# Designing a nanobody against a SnoaL-like domain, swap by swap

The target is a SnoaL-like domain-containing protein from Actinomycetes, and the sequence here may be just one domain of it. The family takes its name from SnoaL, a polyketide cyclase.

Target sequence: MTDDLHLRLQRLEDEREIARLIASYGPSVDSANADSAANLWTQDGTYDVEGWRMDSRDDVHAMVSSQSHRDLVATGCCHFLGPCVITVTGNTAVAMCESLVLLRRGDEYVVWRATANHFELDRLDAGWKIVARTSRLLNGNPEAHGLLRAGLAGERATL

The site combines three kinds of surface. Strands supply Val49, Trp52, Arg53, Met54, Leu103 to Arg105, Val111, Trp112, Arg113 and Leu137. Helices supply Met63, Gln67, Ser68, Asp71, Leu72 and Thr75. Loops add Glu50, Gly51, Asp55 and Ser66. It is greasy and aromatic in the middle, with charges of both signs around it.

The binder is a nanobody, and numbering runs sequentially along each chain.

Starting binder sequence: QVQLQESGGGLVQAGGSLRLSCAASGSIVEDYIMDWDRQAPGKQRELVATITVADNTKYADSVKGRFTISRDNAKNTVYLQMNSLKPEDTAVYYCNARPPWGVSKGGRYWGQGTQVTVSS

All of this is computed: the structures are models, and every change in binding is a prediction, not a measurement. Each trial is made on the incumbent, the best design so far, and compared with it.

## Trial 1: W101F and V103F

Both swaps sit in CDR3. In the incumbent, the binder's Trp101 rests against the target's Val49, Trp52, Met63 and Arg113, while Val103 has no lasting contact.

Annotation for the binder: this pair is predicted to make it bind the target worse, so the incumbent stays. Phe101 keeps Val49, Trp52 and Met63 but not Arg113, and Phe103 only grazes Ala62 and Met63. Those small differences don't clearly explain the drop.

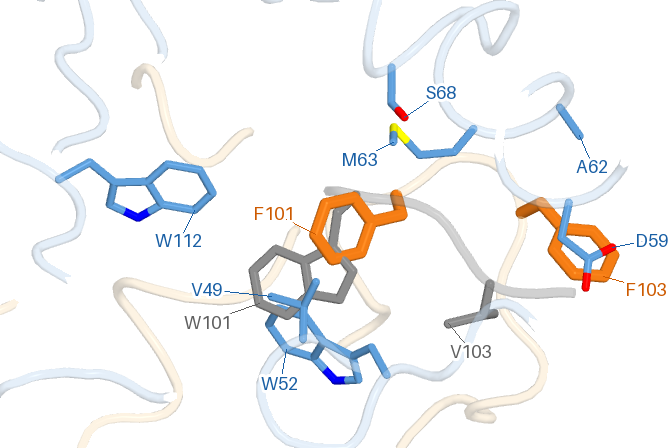
W101F and V103F, with the old side chains in gray, the new ones in orange and target residues including Val49, Trp52 and Met63 in blue. Only one of the repeated predictions is pictured each time, with dashes for its possible hydrogen bonds; only those that persist from model to model count as bonds in the text.

## Trial 2: W101H and S104H

Trp101 is swapped again, this time along with Ser104, whose side chain hydrogen-bonds to the backbone of the target's Arg53.

Checked in silico, this looks like a large downgrade, and the incumbent stays. His101 touches only Met63, and His104 just brushes Ala62. Histidine is smaller and more polar than tryptophan, so it probably makes a poorer partner for this greasy patch.

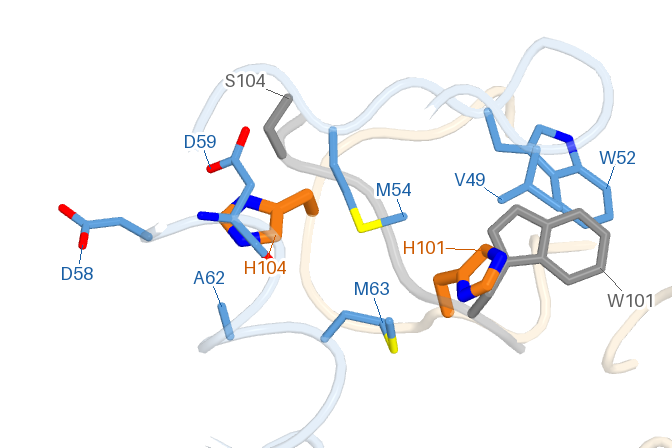
W101H and S104H, shown near the target's Trp52, Ala62 and Met63.

## Trial 3: W101V and V103W

This pair puts valine at 101, in place of the tryptophan that spans Val49, Trp52, Met63 and Arg113, and tryptophan at 103, where valine has no lasting contact.

For this variant, we'd expect binding to be far weaker than the incumbent's, which is kept. The model can't settle on a placement for the binder, so there are no new contacts to trust. One plausible reading is that an aromatic ring at 103 doesn't stand in for one at 101.

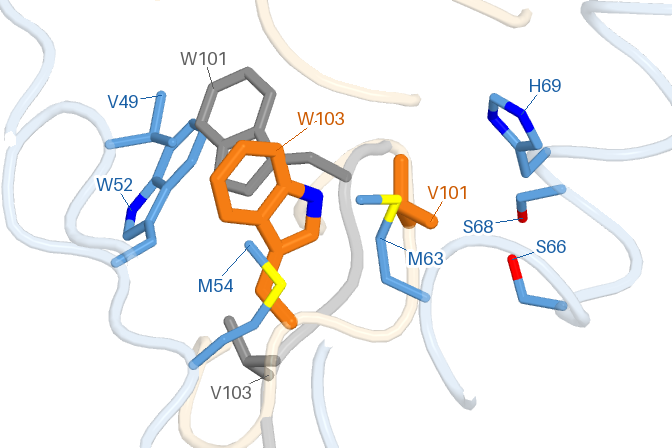
W101V and V103W, shown near the target's Trp52, Met54 and Met63.

## Trial 4: W101V and Y109F

Here W101V comes with a second CDR3 swap, at Tyr109, which rests against the target's Trp52.

Modelled in complex with the target, the variant is seemingly a weaker binder, and the incumbent holds. Val101 reaches only Trp52 and Met63, and Phe109 loses its lasting contact. Pro100 does gain Trp52. The likely cost is surface area, since valine is much smaller than tryptophan and has no ring.

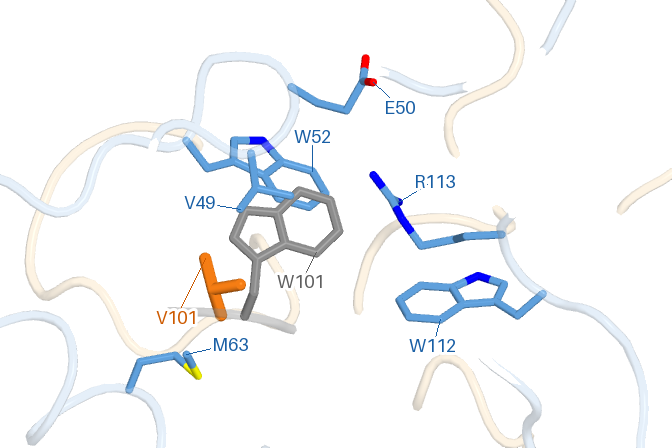
W101V, shown near the target's Val49, Trp52, Met63 and Arg113.

## Trial 5: D31A and P99V

Asp31, in CDR1, grazes the target's Trp112, Arg113 and Leu137. Pro99, in CDR3, sits on Trp52.

Annotation for the binder: D31A with P99V is predicted to make it bind the target worse. The incumbent is unchanged. Ala31 only grazes Trp112, while Val99 still sits on Trp52. Elsewhere, Tyr32 loses its hydrogen bond to Trp52 and Lys58 its salt bridge with Asp71. Losing that pairing of opposite charges may be part of the cost.

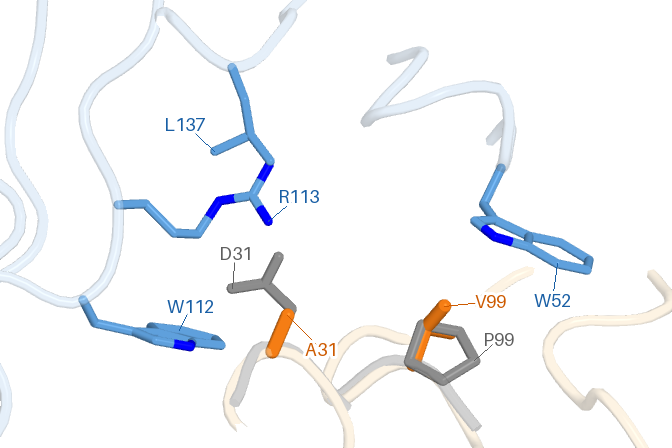
D31A and P99V, shown near the target's Trp52, Trp112, Arg113 and Leu137.

## Trial 6: S104N and Y109F

Both CDR3 positions have come up before: Ser104 bonds to the backbone of the target's Arg53, and Tyr109 lies on Trp52.

Checked in silico, the pair looks like a wash, so the incumbent stays. Asn104 makes no lasting contact, but Phe109 keeps its place on Trp52. Perhaps the aromatic ring at 109 matters more than its hydroxyl group.

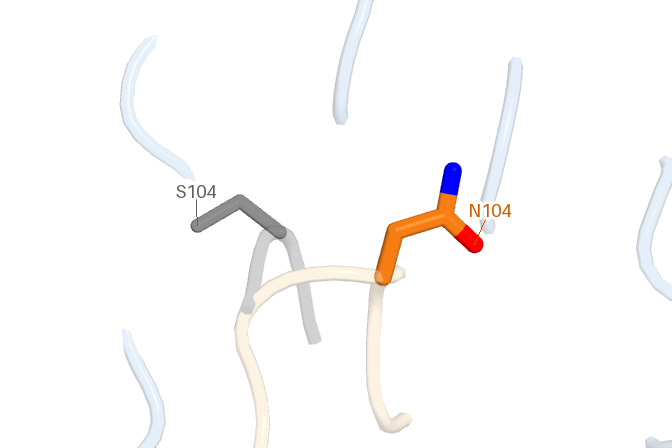
S104N, with the old binder laid onto the new pose and no target residue close enough to be drawn.

## Trial 7: N56Y and W101Q

Asn56, in CDR2, hydrogen-bonds to the target's Thr75. Trp101 is the CDR3 residue lying across Val49, Trp52, Met63 and Arg113.

We'd expect this variant's binding to be far weaker than the incumbent's, which remains in place. No trustworthy placement comes out of the model, so neither Tyr56 nor Gln101 has contacts worth reading. Glutamine is polar and has no ring, which probably suits the greasy surface under position 101 poorly.

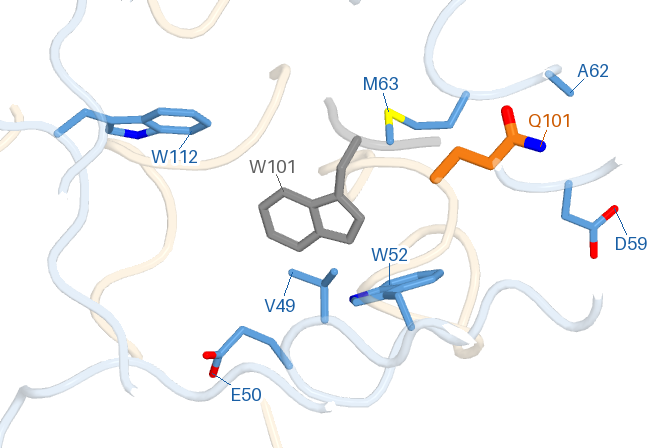
W101Q, with the variant laid onto the earlier design's pose, near the target's Val49, Trp52 and Met63.

## Trial 8: W101F and S104D

Phenylalanine returns at 101, now with aspartate replacing the Ser104 that bonds to the backbone of the target's Arg53.

Modelled on the target, this variant is seemingly a much weaker binder, and the incumbent stays. Phe101 keeps Val49 and Met63 but loses Trp52 and Arg113, and Asp104 finds no lasting contact. Asp31 gains a salt bridge with Arg113. The contacts don't single out a cause for so large a drop.

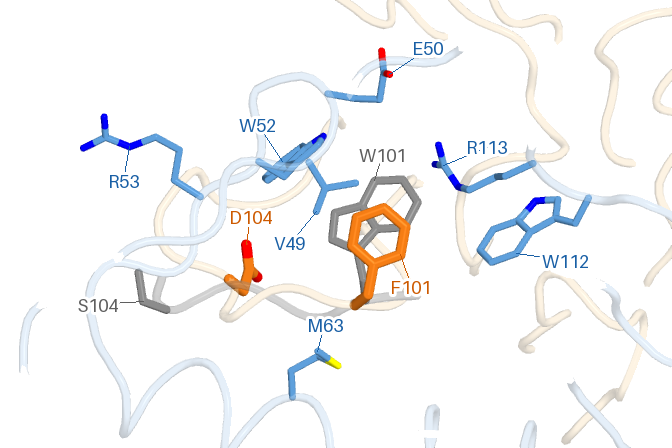
W101F and S104D, shown near the target's Val49, Trp52, Arg53 and Met63.

## Trial 9: Y32R and G107D

Tyr32, in CDR1, both hydrogen-bonds to and lies against the target's Trp52. Gly107, in CDR3, just brushes the same tryptophan.

Annotation for the binder: Y32R with G107D is predicted to make it bind the target worse, and the incumbent is kept. Arg32 and Asp107 both lie against Trp52, and Asp31 gains a hydrogen bond to Trp112 and a salt bridge with Arg113. Placing two charged groups on an aromatic surface may cost more than those gains return.

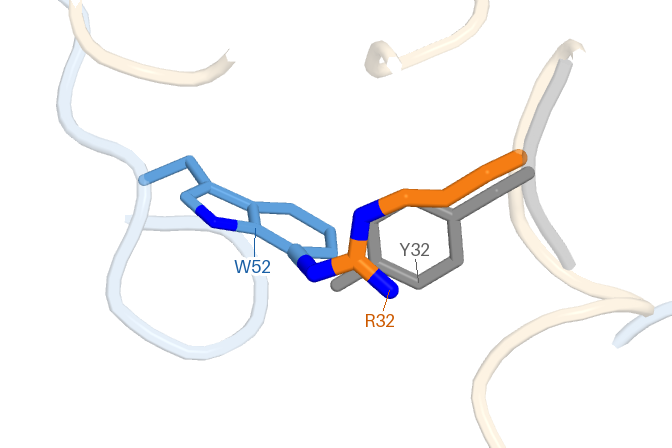
Y32R, shown beside the target's Trp52.

## Trial 10: D31Y and W101F

Asp31 grazes the target's Trp112, Arg113 and Leu137, and Trp101 covers Val49, Trp52, Met63 and Arg113.

Checked in silico, this looks like a binder upgrade, so the pair is carried forward as the new incumbent. Tyr31 now sits firmly against Trp112, Arg113 and Leu137. Phe101 covers Val49, Trp52, Met54 and Met63. Pro100 gains Trp52 while Tyr109 loses it. A likely contributor is the broad aromatic side chain at 31, where a small charged one was.

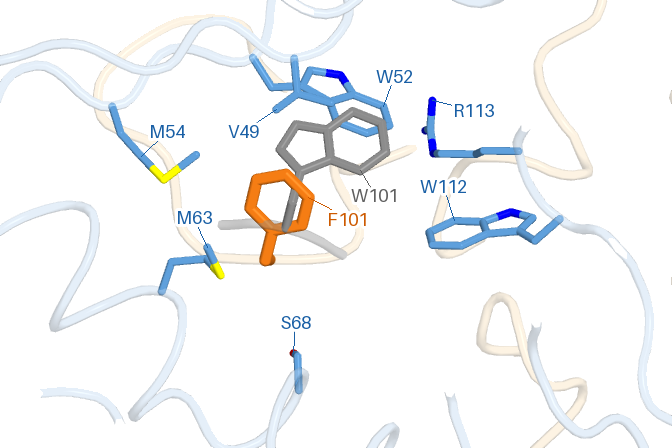
W101F, shown near the target's Val49, Trp52, Met54 and Met63.

## Trial 11: V53H and A54G

Both swaps are in CDR2. Val53 sits on the target's Leu103 and Trp112, and its backbone hydrogen-bonds to Arg105. Ala54 grazes Leu72, Thr75 and the stretch from Leu103 to Arg105.

For this variant, we'd expect binding to be far weaker than that of the incumbent, which stays. The model finds no reliable placement. Histidine is more polar than valine, which may suit the nonpolar neighbors of position 53 less well.

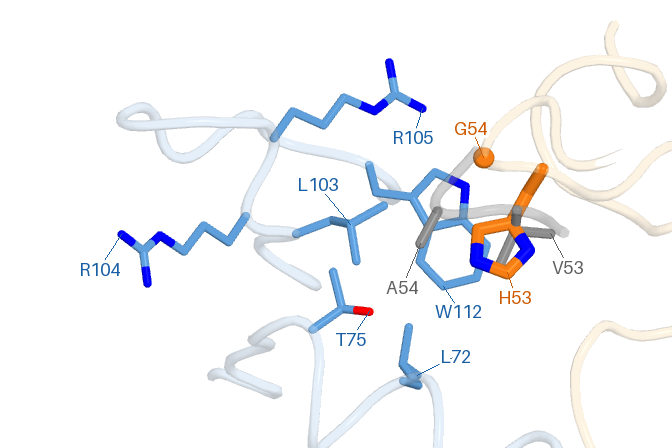
V53H and A54G, shown near the target's Leu72, Leu103, Arg105 and Trp112.

## Trial 12: Y31N and K105R

Tyr31 now rests on the target's Trp112, Arg113 and Leu137. Lys105, in CDR3, brushes Arg53 and Asp55.

Modelled in complex with the target, the variant is seemingly a weaker binder, so the incumbent stands. Asn31 hydrogen-bonds to Trp112 but gives up Arg113 and Leu137. Arg105 on the binder touches what the lysine did, and Glu30 loses its salt bridge with the target's Arg105. One hydrogen bond probably doesn't replace the tyrosine's surface.

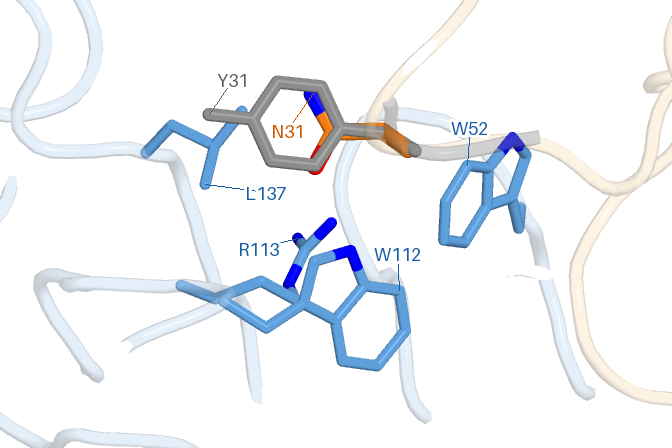
Y31N, shown near the target's Trp112, Arg113 and Leu137.

## Trial 13: Y31I and V53E

Tyr31 makes the same three contacts, and Val53 sits on the target's Leu103 and Trp112 with its backbone bonded to Arg105.

Annotation for the binder: the two swaps are predicted to make it bind the target far worse. The incumbent doesn't change. Ile31 keeps Trp112 and Leu137 but not Arg113. Glu53 keeps all of valine's contacts and adds Leu72. The likely problem is a charged group set among leucines and a tryptophan, so touching more residues isn't always better.

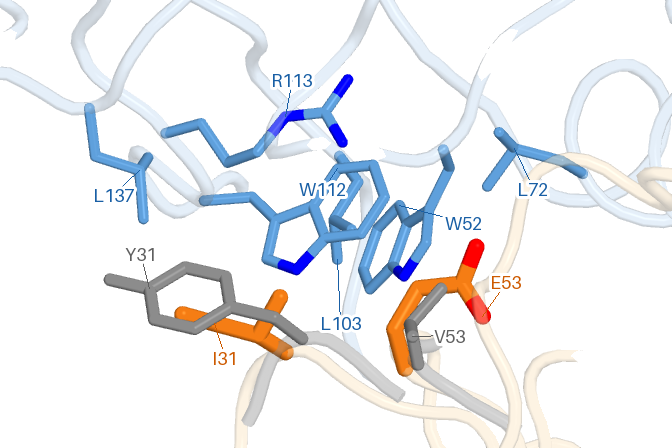
V53E and Y31I, shown near the target's Leu72, Leu103, Trp112 and Leu137.

## Trial 14: Y31D and V103I

Aspartate goes back in at 31, in place of the tyrosine on Trp112, Arg113 and Leu137. Val103, which in this incumbent lies against the target's Trp52, becomes isoleucine.

Checked in silico, it looks like a large downgrade, and the incumbent stays. Asp31 only grazes Trp112 and Leu137. Ile103 reaches Met54, Asp59, Ala62 and Met63, but Tyr32 loses its hydrogen bond to Trp52 and Pro100 its contact there. Giving up the aromatic side chain at 31 probably hurts.

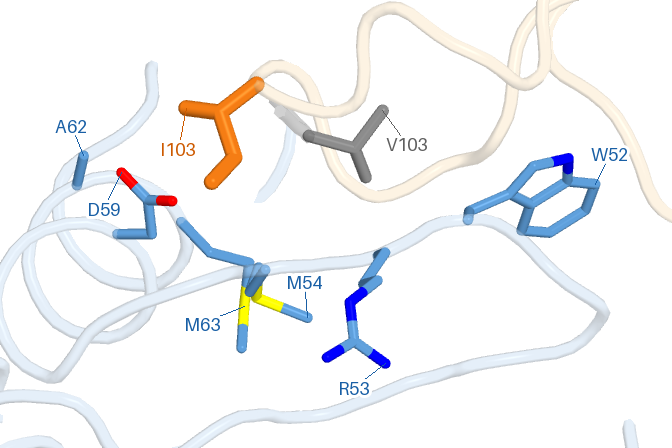
V103I, shown near the target's Trp52, Met54, Ala62 and Met63.

## Trial 15: V53M and A54D

The same CDR2 pair is tested with other side chains: Val53 on the target's Leu103 and Trp112, and Ala54 grazing Leu72, Thr75 and Leu103 to Arg105.

We'd expect binding far weaker than the incumbent's, which is retained. Again the model can't place the binder reliably, so no contacts explain the result. Both new side chains are bigger than the old ones, and this spot may have little room.

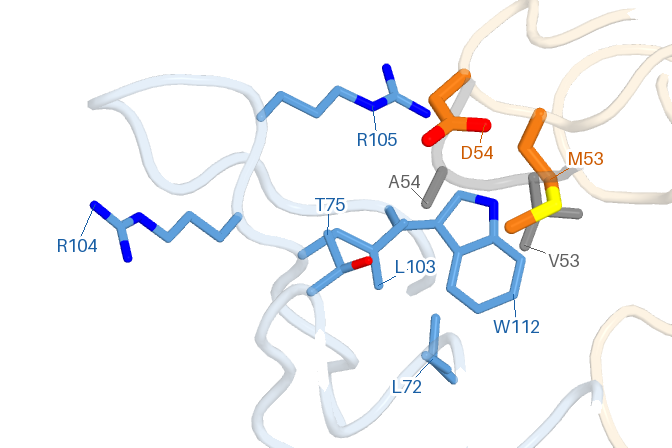
V53M and A54D, shown near the target's Leu72, Thr75, Leu103 and Trp112.

## Trial 16: Y32F and G107P

Tyr32 hydrogen-bonds to and lies on the target's Trp52. Gly107 has no lasting contact in this incumbent.

Modelled in complex with the target, the variant is seemingly a stronger binder, and it becomes the incumbent. Phe32 loses the hydrogen bond but stays on Trp52. Pro107 lies against Gly51 and Trp52, and its backbone hydrogen-bonds to Trp52. Val103 gains Met54. The added nonpolar contact around Trp52 probably outweighs the lost hydroxyl.

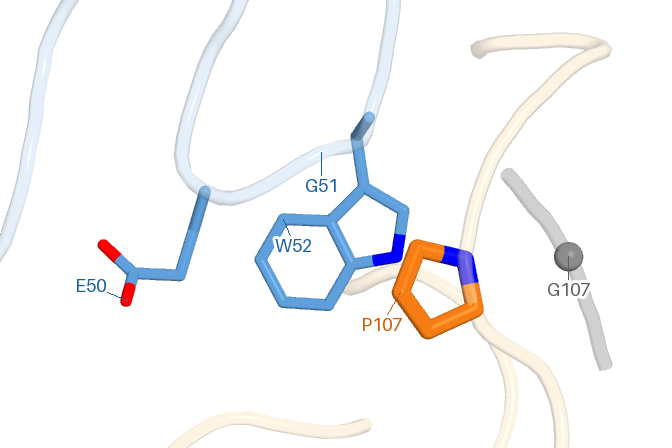
G107P, shown near the target's Glu50, Gly51 and Trp52.

## Trial 17: T52D and P99S

Thr52, in CDR2, has no lasting contact. Pro99, in CDR3, rests on the target's Trp52.

Annotation for the binder: T52D with P99S is predicted to make it bind the target better, and both swaps are carried forward. Ser99 stays on Trp52, Val53 gains Leu72, and the backbone of Pro100 gains a hydrogen bond to Ser68. Asp52, however, lies near the target's Asp71, a like charge that should be unfavorable. The contacts leave the gain only partly explained.

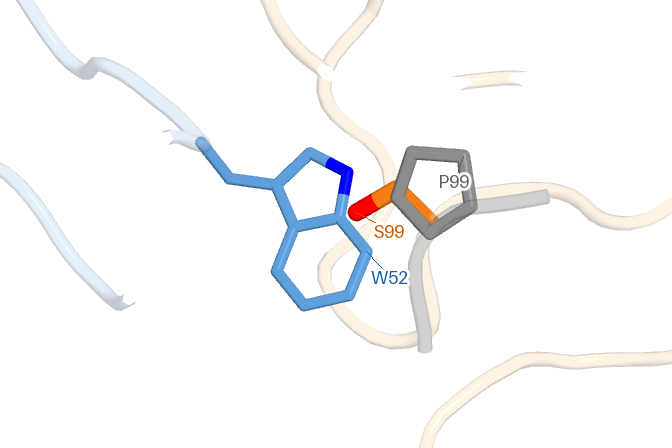
P99S, shown beside the target's Trp52.

## Trial 18: P100A and G102A

Pro100 lies on the target's Trp52 and Trp112, with its backbone bonded to Ser68. Gly102, also in CDR3, brushes Ser68.

Checked in silico, this looks like a binder downgrade, so the incumbent stays. Ala100 only grazes Trp112, and Ala102 brushes Trp52. Glu30, Phe101 and Val103 pick up contacts with Trp112, Arg113 and Ser66, respectively, but Val103 loses Met54, and the backbone bonds from Lys105 to Arg53 and from Pro107 to Trp52 disappear. Alanine's smaller surface probably serves the two tryptophans less well.

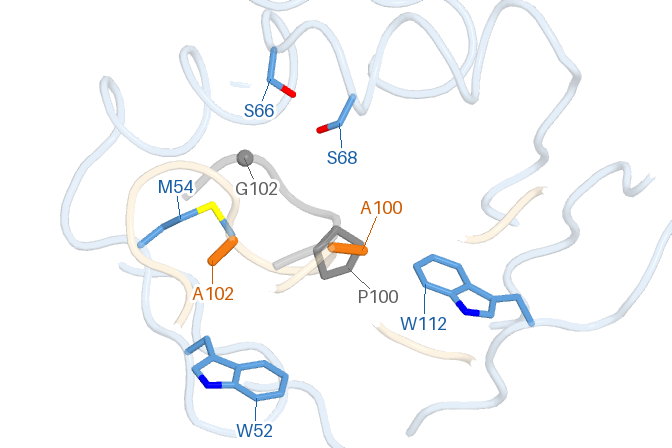
P100A and G102A, shown near the target's Trp52, Ser68 and Trp112.

## The design that comes out on top

The best design is the one from trial 17, carrying D31Y, W101F, Y32F, G107P, T52D and P99S. It is predicted to bind far better than the start, with a confidently modelled interface.

Final binder sequence: QVQLQESGGGLVQAGGSLRLSCAASGSIVEYFIMDWDRQAPGKQRELVATIDVADNTKYADSVKGRFTISRDNAKNTVYLQMNSLKPEDTAVYYCNARSPFGVSKGPRYWGQGTQVTVSS

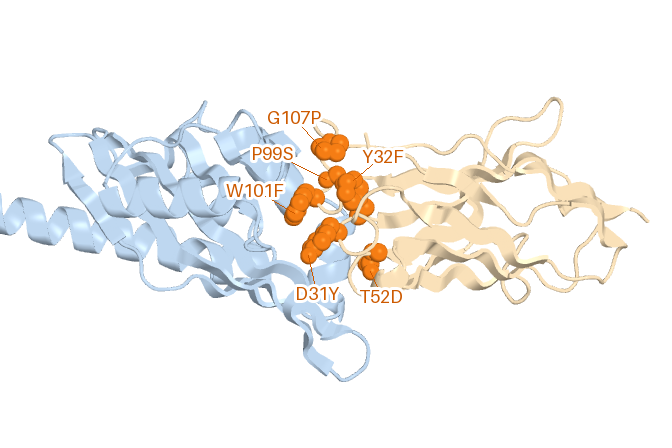
The whole final complex, with the target in pale blue, the binder in pale orange and the side chains that differ from the start as orange spheres.

## What this target wants from a binder

Every swap was tested in a pair, so these are leanings, not proofs.

The predictions favor nonpolar and aromatic side chains around the target's Trp52 and Trp112. At 31, tyrosine does best; alanine, asparagine, isoleucine and aspartate all appear in losing pairs. At 101, keep a large aromatic: phenylalanine succeeds beside Tyr31 but not in its other two pairs, while histidine, valine and glutamine always lose. Phenylalanine at 32 and proline at 107 work together on Trp52, where arginine and aspartate do not. Proline at 100 looks worth keeping.

In CDR2, keep Val53 and Ala54, since every pair that changes either one falls far behind. Glu30 and Lys58 hold salt bridges with Arg105 and Asp71, which are worth preserving.

Position 99 accepts serine in a winning pair, and position 104 accepts asparagine in a neutral one. Asp52 also comes with a gain, but its closeness to Asp71 makes it a poor general rule. Above all, avoid putting charge into the greasy center, and don't judge a swap by how many residues it touches.